The target is an archaeal two-component system response regulator, possibly just one domain of it.

Target sequence: MNSVKILIIDDDEDLIVSTKILLNGNGIEVIGAINGEEGIKKALEEKPDYIFIDIDMPGMDGWETLKKIKSHEELKNIPVAMLTATSLSDSIDREEIEGINDYITKPFTREDIIECLRQVYDF

Starting binder: SFSIFEGLSEEERQLLLKAVQAFDRGEDNEDLIEELYEQFDPRTIFYLVLAAVRLRRRRRRRRRRQQ

Co-folded model of the target and the binder:
């Protein structure tokens, strides 16, 4: 069984733990970061196969975090999905958001995560 | 924060608690999570697990402050 490593960047630590619980035993390793700075550091250290970024974070928000990831030669090709508490599809043309493979509205499911992975990897 | 738990049967509550506890012990909880998915809508499970994690964190913080 091939394992997949994902990074979740979200200031809600309980959400990170909940995602680890929900995905346990599915061939997915979940790495958490509670802010954008920690997220970039962990992405460089762990080289995840997919990154999920919460948009609404204090300080460096998810969009700024995405920009920094895409500016790093080592990270720019890692697929990224954005996590949002509100629907961005109502107010943003997805074709105008470069560097994003998908976005997911909270609350998300185990299946939402797996579907993002399947669009890039054999999972 | 506790209101979603009050609507659950005792069996449902025990299943949820077992799943969270198994994870805390480093044990495989996949069978327990699959059982939850048989009983609940997947988005409801997200909120149930999140509520259980938050309740457990709150109890741990109270114990540390009392020491």
């Amino acid at each position: 069984m091939n394992s997949v490593k994902i990074l979740i960047i979200d200031d809600d630590e309980d959400l990170i733990v909940s995602t680890k619980i929900l995905l346990n035993g599915n061939g997915i390793e979940v790495i958490g970061a509670i802010n954008g700075e920690e997220g970039i550091k962990k992405a460089l250290e762990e080289k995840p196969d997919y990154i999920f970024i919460d948009i609404d974070m204090p300080g460096m928000d998810g969009w700024e975090t995405l920009k920094k990831i895409k500016s790093h030669e080592e990270l720019k090709n890692i697929p990224v999905a954005m996590l949002t508490a509100t629907s961005l599809s109502d107010s943003i043309d997805r074709e105008e958001i470069e560097g994003i493979n998908d976005y997911i509205t909270k609350p998300f499911t185990r299946e939402d995560i797996i579907e993002c992975l399947r669009q890039v990897y054999d999972f | 924060s506790f209101s979603i738990f009050e609507g659950l049967s005792e069996e449902e509550r025990q299943l949820l608690l077992k799943a969270v506890q198994a994870f805390d012990r480093g044990e495989d909880n996949e069978d327990l999570i699959e059982e939850l998915y048989e009983q609940f809508d997947p988005r409801t499970i997200f909120y149930l697990v999140l509520a259980a994690v938050r309740l457990r964190r709150r109890r741990r913080r109270r114990r540390r402050r009392q020491q």

Nothing here has been measured: every structure and every effect on binding is a model's prediction.

Q: The binder's Phe23 rests on the target's Lys20 and Ile21, and its Arg54 forms salt bridges with the target's Asp12 and Asp14. What do F23V and R54L do to affinity?

A: They sharply reduce predicted affinity, leaving no reliable bound structure. Valine has less reach than phenylalanine, and leucine cannot pair with acids, so either edit could be responsible. The starting design remains the running best.

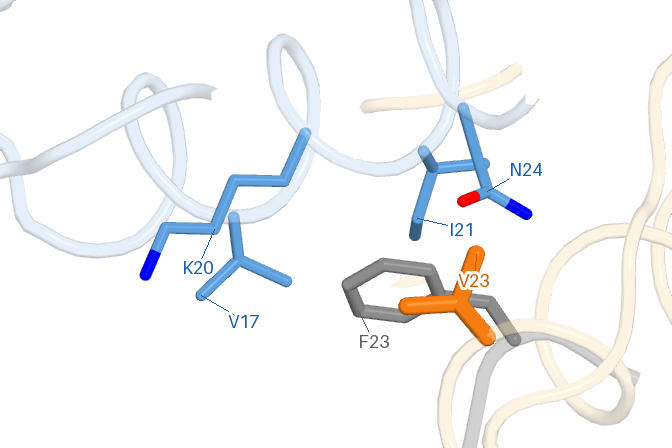
F23V near the target's Val17, Lys20, Ile21 and Asn24, with the old side chain gray, the new one orange and target residues blue. Throughout, dashed lines are the polar contacts of just the one model drawn; the description keeps to bonds found in a majority of the models.

Q: Binder Ile33 grazes target Ile21, Leu22 and Arg110, while binder Leu50 lies against target Asp14. Do I33V and L50Y make the binder stickier?

A: No, it is predicted to be about equally sticky, and neither edit is kept. Val33 remains marginal. Tyr50 hydrogen-bonds to target Asp12 and reaches target Leu15, but binder Arg54 loses its bridge to Asp12, so gain and loss may cancel.

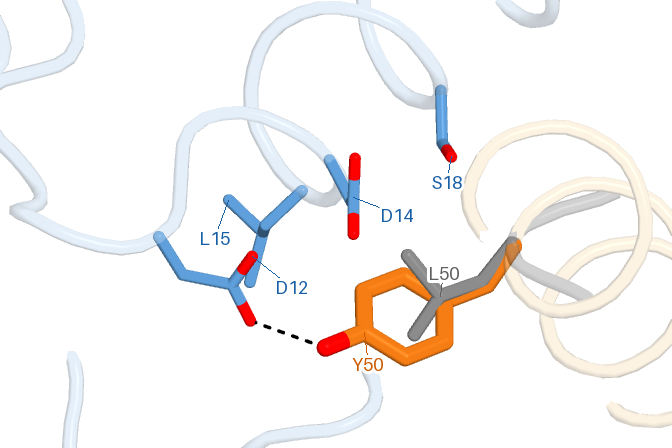
L50Y with target Asp12, Asp14, Leu15 and Ser18.

Q: Binder Phe23 covers target Lys20 and Ile21, and binder Val49 nestles against target Ser18, Ile21 and Leu22. With F23Q and V49W, is binding tightened or loosened?

A: Greatly loosened, according to the model, which cannot place this mutant with confidence. Tryptophan may be too big for valine's spot, though losing the ring at 23 could also matter.

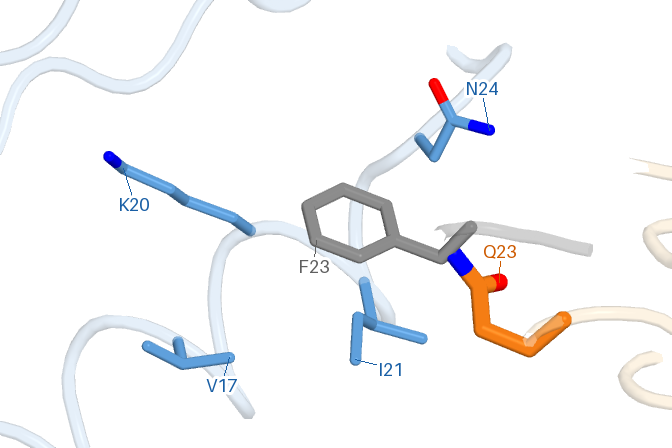
F23Q with target Val17, Lys20, Ile21 and Asn24.

Q: Binder Asn29 hydrogen-bonds to target Asn24 and the backbone of Ile21. Binder Tyr37 and Tyr47 lean on target Arg110 and Pro107, respectively. Do N29P, Y37H and Y47M weaken or strengthen binding?

A: Neither; predicted binding is steady, so the running best stands. His37 and Met47 keep the same partners. Pro29 gives up the hydrogen bonds but still touches target Asn24, which binder Asp28 now bonds to, perhaps compensating.

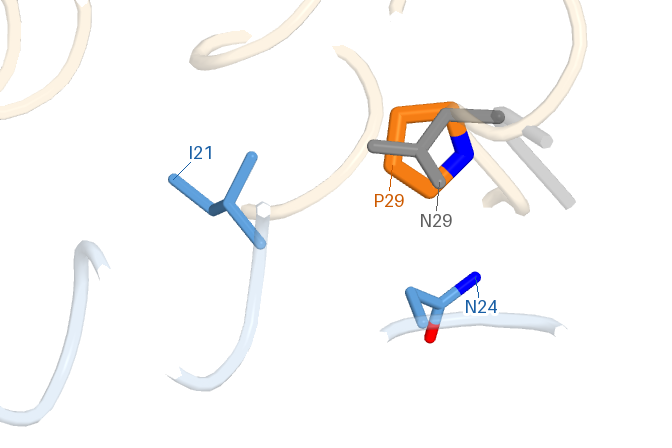
N29P with target Ile21 and Asn24.

Q: Binder Glu34 pairs with target Arg110. Binder Leu50 touches target Asp14, and binder Arg57 forms a salt bridge with it. What do E34T, L50S and R57N do to affinity?

A: They reduce it in the prediction. Thr34 hardly reaches its partner, while Ser50 and Asn57 hydrogen-bond to target Ser18 and Asp14, respectively. These neutral bonds probably fail to repay the lost charge pairing and packing.

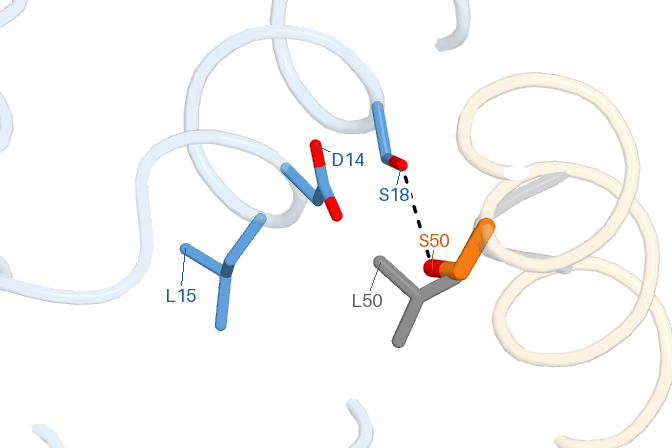
L50S with target Asp14, Leu15 and Ser18.

Q: Binder Glu30 sits against target Gly25, and binder Val49 against target Ser18, Ile21 and Leu22. Do E30N and V49Y make the binder stickier?

A: No, the model expects it to be far less sticky and finds no convincing complex. Another large aromatic at 49 accompanies a collapse, suggesting limited room there, although neither was tried alone.

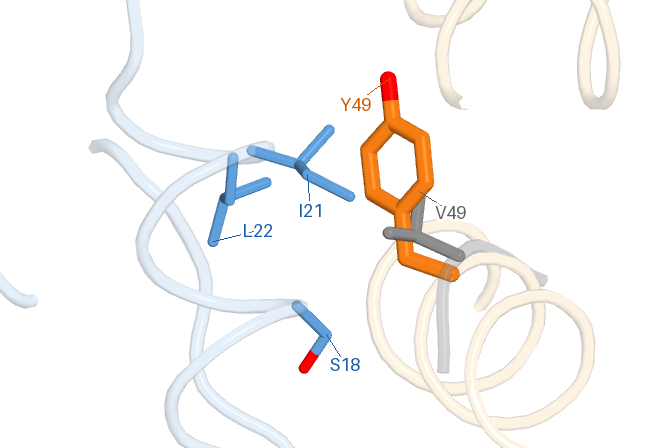
V49Y with target Ser18, Ile21 and Leu22.

Q: Binder Phe23 touches target Lys20 and Ile21, binder Tyr37 touches target Arg110, and binder Phe46 touches target Leu15, Pro107 and Phe108. With F23H, Y37H and F46M, is binding tightened or loosened?

A: Tightened, by the look of the prediction, and this mutant becomes the running best. His23 keeps the old contacts, and His37 adds a hydrogen bond to target Arg110. Met46 leaves target Pro107 but gains Ser18 and Leu22, so a flexible chain may fit this largely hydrophobic patch better than a rigid ring. The credit cannot be divided.

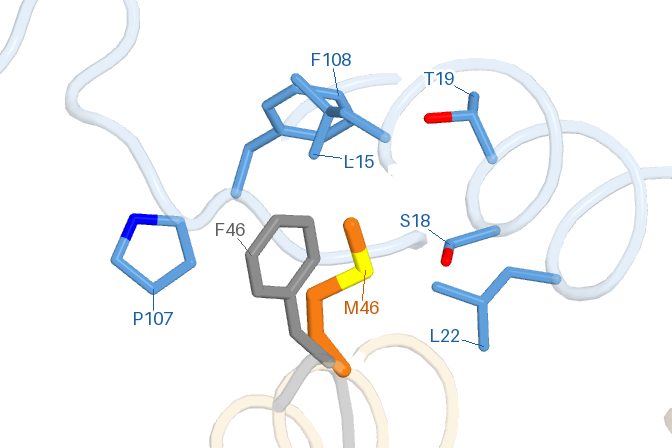
F46M with target Leu15, Ser18, Thr19, Leu22, Pro107 and Phe108.

Q: In the running best, binder Asp28 has no lasting target contact, binder Asn29 bonds to the backbone of target Ile21, and binder Ile33 presses on Ile21. Do D28S, N29Q and I33V weaken or strengthen binding?

A: They strengthen predicted binding, and all three are carried forward. Ser28 stays unengaged, while Val33 touches target Ile21 and Leu22. Gln29 hydrogen-bonds to the target backbone at Lys20, Ile21 and Asn24. Its longer reach may help it cap the end of that helix.

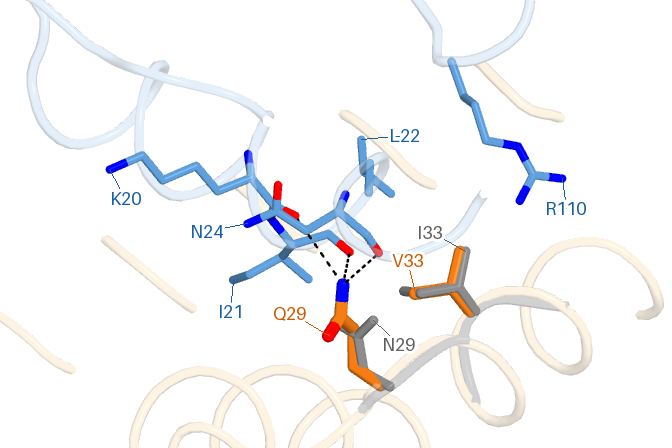
N29Q and I33V with target Lys20, Ile21, Leu22, Asn24 and Arg110.

Q: Binder Gln29 holds that stretch of target backbone, and binder Arg54 bridges to target Asp12 and Asp14. What do Q29D and R54L do to affinity?

A: They cut predicted affinity severely, so both are dropped. Asp29 disengages, Leu54 only brushes target Asp14, and binder Val33 loses its packing. Aspartate normally cannot donate hydrogen bonds to backbone carbonyls, and its charge may be unwelcome near them. Losing the arginine at the same time may compound this.

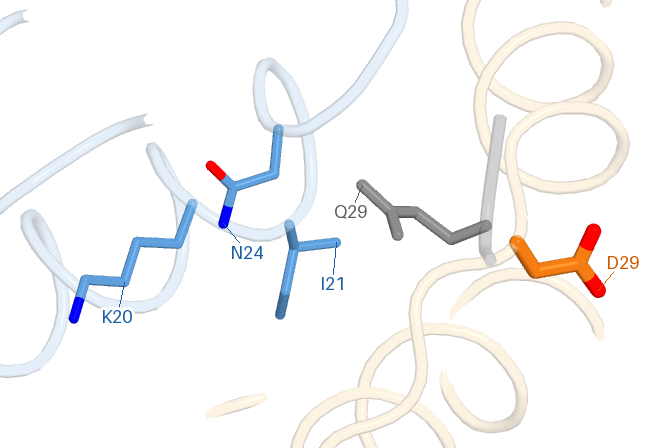
Q29D with target Lys20, Ile21 and Asn24.

Q: Binder Gln29 bonds to the target backbone at Lys20, Ile21 and Asn24. Binder Glu30 touches target Gly25 and bonds to the backbone of Asn26. Do Q29P and E30A make the binder stickier?

A: Yes, stickier in the model, giving a new running best. Pro29 settles against target Ile21 and Asn24, Ala30 makes little contact, and binder Ser28 now hydrogen-bonds to Asn24. Proline may steady the start of the binder's third helix, but an earlier mutant containing it gained nothing, so its neighbors probably matter.

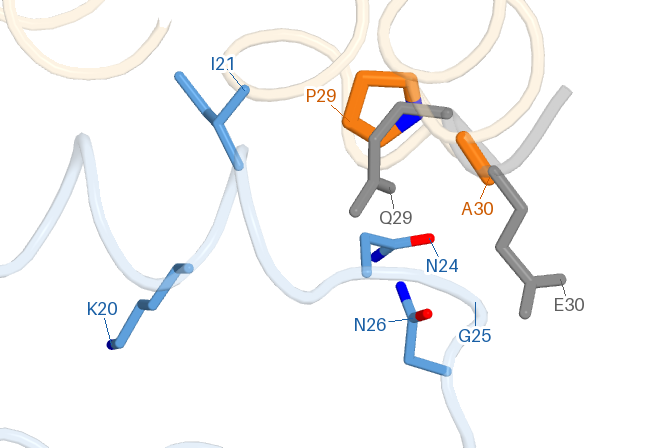
Q29P and E30A with target Lys20, Ile21, Asn24, Gly25 and Asn26.

Q: Binder Ala30 skims target Asn24 and Gly25, binder Val53 touches target Asp14 and Val17, and binder Arg57 pairs with Asp14. With A30L, V53I and R57V, is binding tightened or loosened?

A: Predicted binding is loosened drastically, and no dependable docking remains. Valine cannot replace the salt bridge, and added bulk at 30 or 53 might crowd the interface, but there are no contacts to settle the matter.

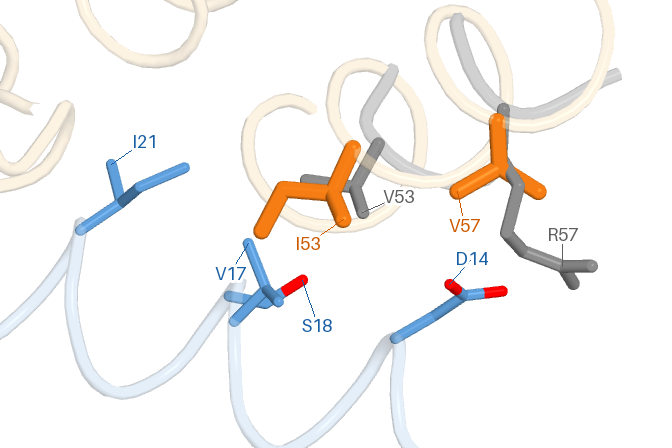
R57V and V53I, laid onto the earlier design's pose, with target Asp14, Val17, Ser18 and Ile21.

Q: Binder Pro42 rests on target Thr109. Binder Arg54 pairs with target Asp12 and Asp14, and binder Arg57 with Asp14. Do P42Q, R54S and R57W weaken or strengthen binding?

A: They weaken predicted binding by a wide margin. Gln42 hydrogen-bonds to target Thr109 and the Glu111 backbone, and Ser54 to target Asp14, while Trp57 finds no steady partner. Stripping both positive charges from this acidic patch probably outweighs the new bonds.

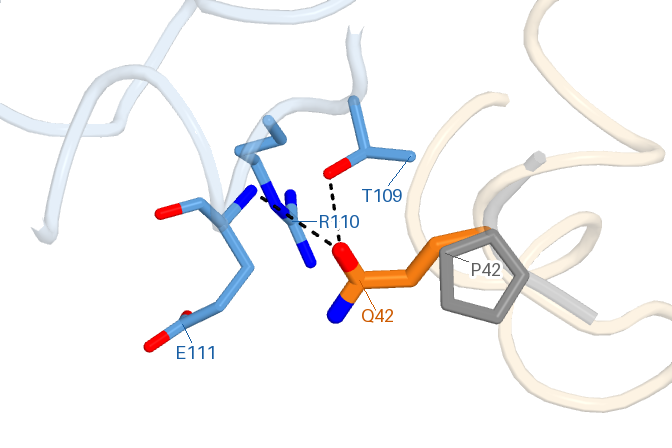
P42Q with target Thr109, Arg110 and Glu111.

Q: Binder Glu34 forms a salt bridge with target Arg110, and binder Met46 fits against target Leu15, Ser18 and Phe108. What do E34W and M46W do to affinity?

A: They lower the computed affinity. Trp34 loses hold of the target, and binder His37 also slips off target Arg110. Trp46 trades target Ser18 for Lys106 and Pro107. Releasing Arg110 is a plausible cost, though the bulk at 46 may also disturb the fit.

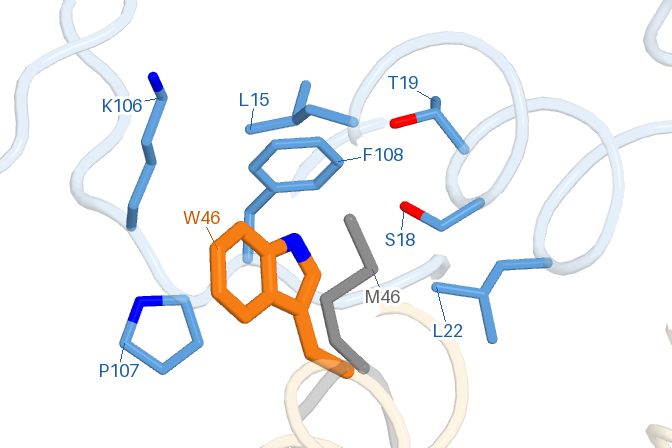
M46W with target Leu15, Ser18, Thr19, Leu22, Lys106, Pro107 and Phe108.

Q: Binder His23 lies on target Lys20 and Ile21, binder Glu34 pairs with target Arg110, and binder Pro42 meets target Thr109. Do H23R, E34M and P42L make the binder stickier?

A: No, it is predicted to be much less sticky, with no trustworthy bound arrangement. The mutant puts a positive charge near target Lys20, removes a salt bridge and replaces a proline that may shape the start of the binder's fourth helix. Any of these could hurt.

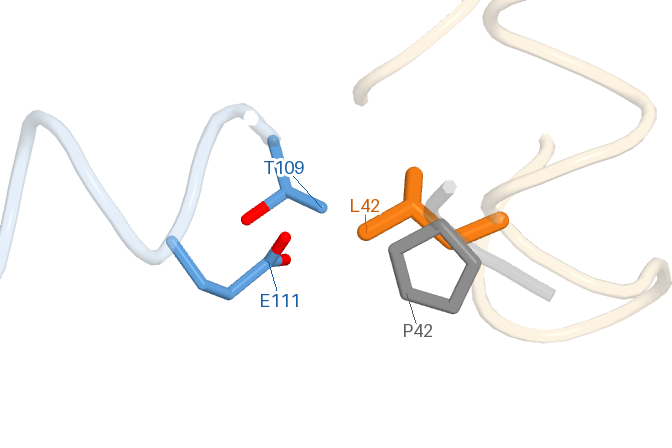
P42L, laid onto the earlier design's pose, with target Thr109 and Glu111.

Q: Binder Glu6 and Tyr47 have no steady target contact in the running best, and binder Val49 touches target Ser18 and Ile21. With E6R, Y47M and V49I, is binding tightened or loosened?

A: Tightened, the model suggests, and this mutant takes over as the running best. Met47 reaches target Pro107, and Ile49 extends to target Leu22. Isoleucine's small extra bulk may fill space that aromatics would overfill. Arg6 makes no lasting contact, so the interface does not reveal its role.

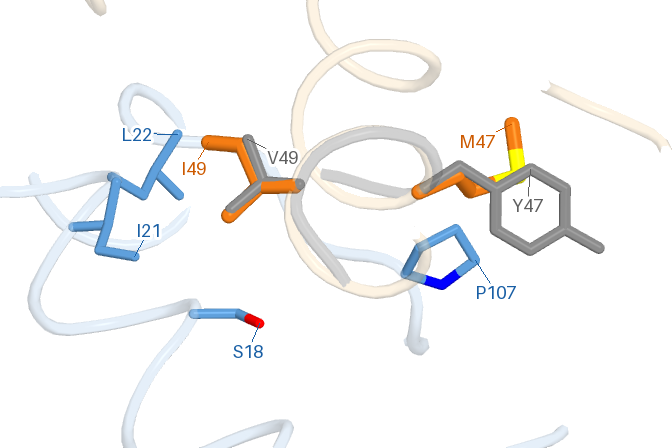
V49I and Y47M with target Ser18, Ile21, Leu22 and Pro107.

Q: Binder Leu50 touches target Asp14 and Ser18, binder Val53 touches target Asp14 and Val17, and binder Arg54 bridges to target Asp12 and Asp14. Do L50I, V53M and R54M weaken or strengthen binding?

A: Neither; predicted binding holds steady, and the edits are not kept. Ile50 and Met53 retain the old partners, while Met54 scarcely meets target Asp14. Arg54's salt bridges are therefore dispensable here, perhaps because binder Arg57 still pairs with Asp14. Earlier losses cannot be pinned on Arg54's charge alone.

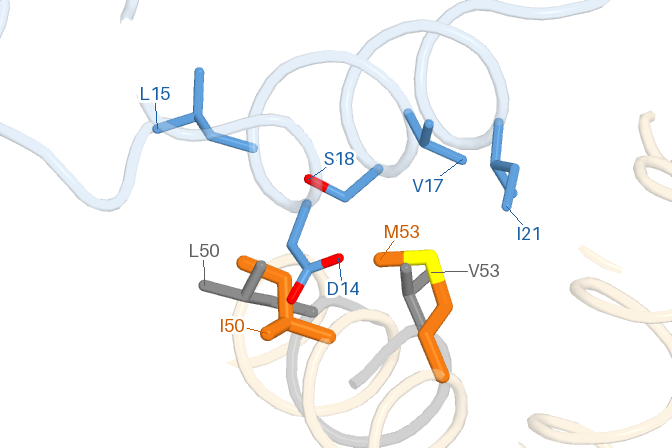
V53M and L50I with target Asp14, Leu15, Val17, Ser18 and Ile21.

Q: Binder Ser28 hydrogen-bonds to target Asn24, binder Ala30 grazes target Asn24 and Gly25, and binder His37 lies against target Arg110. What do S28N, A30T and H37D do to affinity?

A: They reduce predicted affinity. Thr30 takes over bonding to target Asn24 from Asn28, and Asp37 displaces binder Glu34 as the partner of target Arg110. These look like swaps with little net gain, while the binder loses packing on target Ile21 and Leu15.

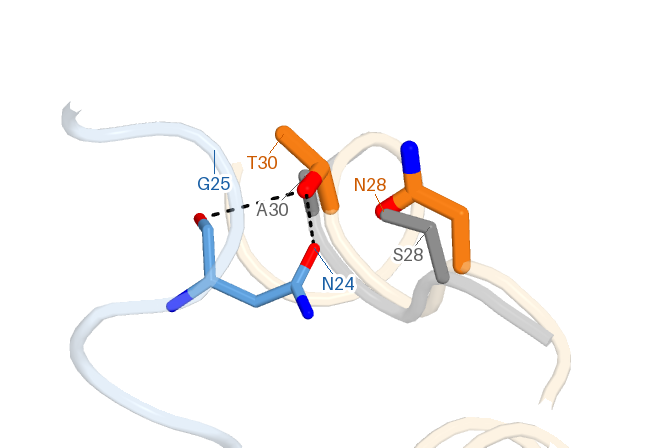
A30T and S28N with target Asn24 and Gly25.

The best design overall is the mutant that added E6R, Y47M and V49I. It also carries F23H, D28S, N29P, E30A, I33V, Y37H and F46M, and is predicted to bind far better than the start, with a confidently modelled interface.

Final binder: SFSIFRGLSEEERQLLLKAVQAHDRGESPADLVEELHEQFDPRTIMMLILAAVRLRRRRRRRRRRQQ

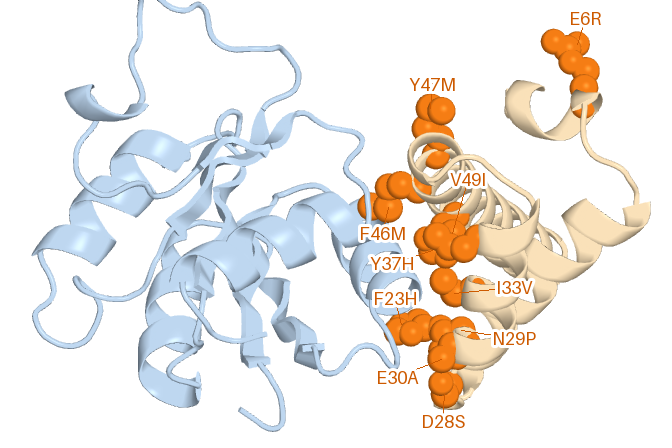
The whole final complex, with the target pale blue, the binder pale orange and side chains that differ from the start as orange spheres.

So what does this target want? Every edit came with others, so these lessons are inferences. At the center, the predictions favor medium-sized hydrophobic side chains on the binder's fourth helix. Met46, Met47, Ile49, Leu50 and Val53 together cover the target helix from Asp14 to Leu22, plus Pro107 and Phe108. Positions 50 and 53 tolerate some variation, but large aromatics at 49 are best avoided.

Around that core, the predictions favor complementary charges: binder Arg57 at target Asp14, binder Glu34 with His37 at target Arg110, and the untested binder Arg43 at target Asp112. Every mutant replacing Glu34 or Arg57 fares worse, whereas Arg54 can give way to methionine in at least one setting.

Near target Lys20, Ile21 and Asn24, the predictions favor a ring at binder position 23 and compact residues in Ser28, Pro29, Ala30 and Val33. Glutamine also suits 29, while aspartate looks risky. They also favor keeping binder Pro42 against target Thr109, and they discourage trading packing or charge pairs merely for new hydrogen bonds.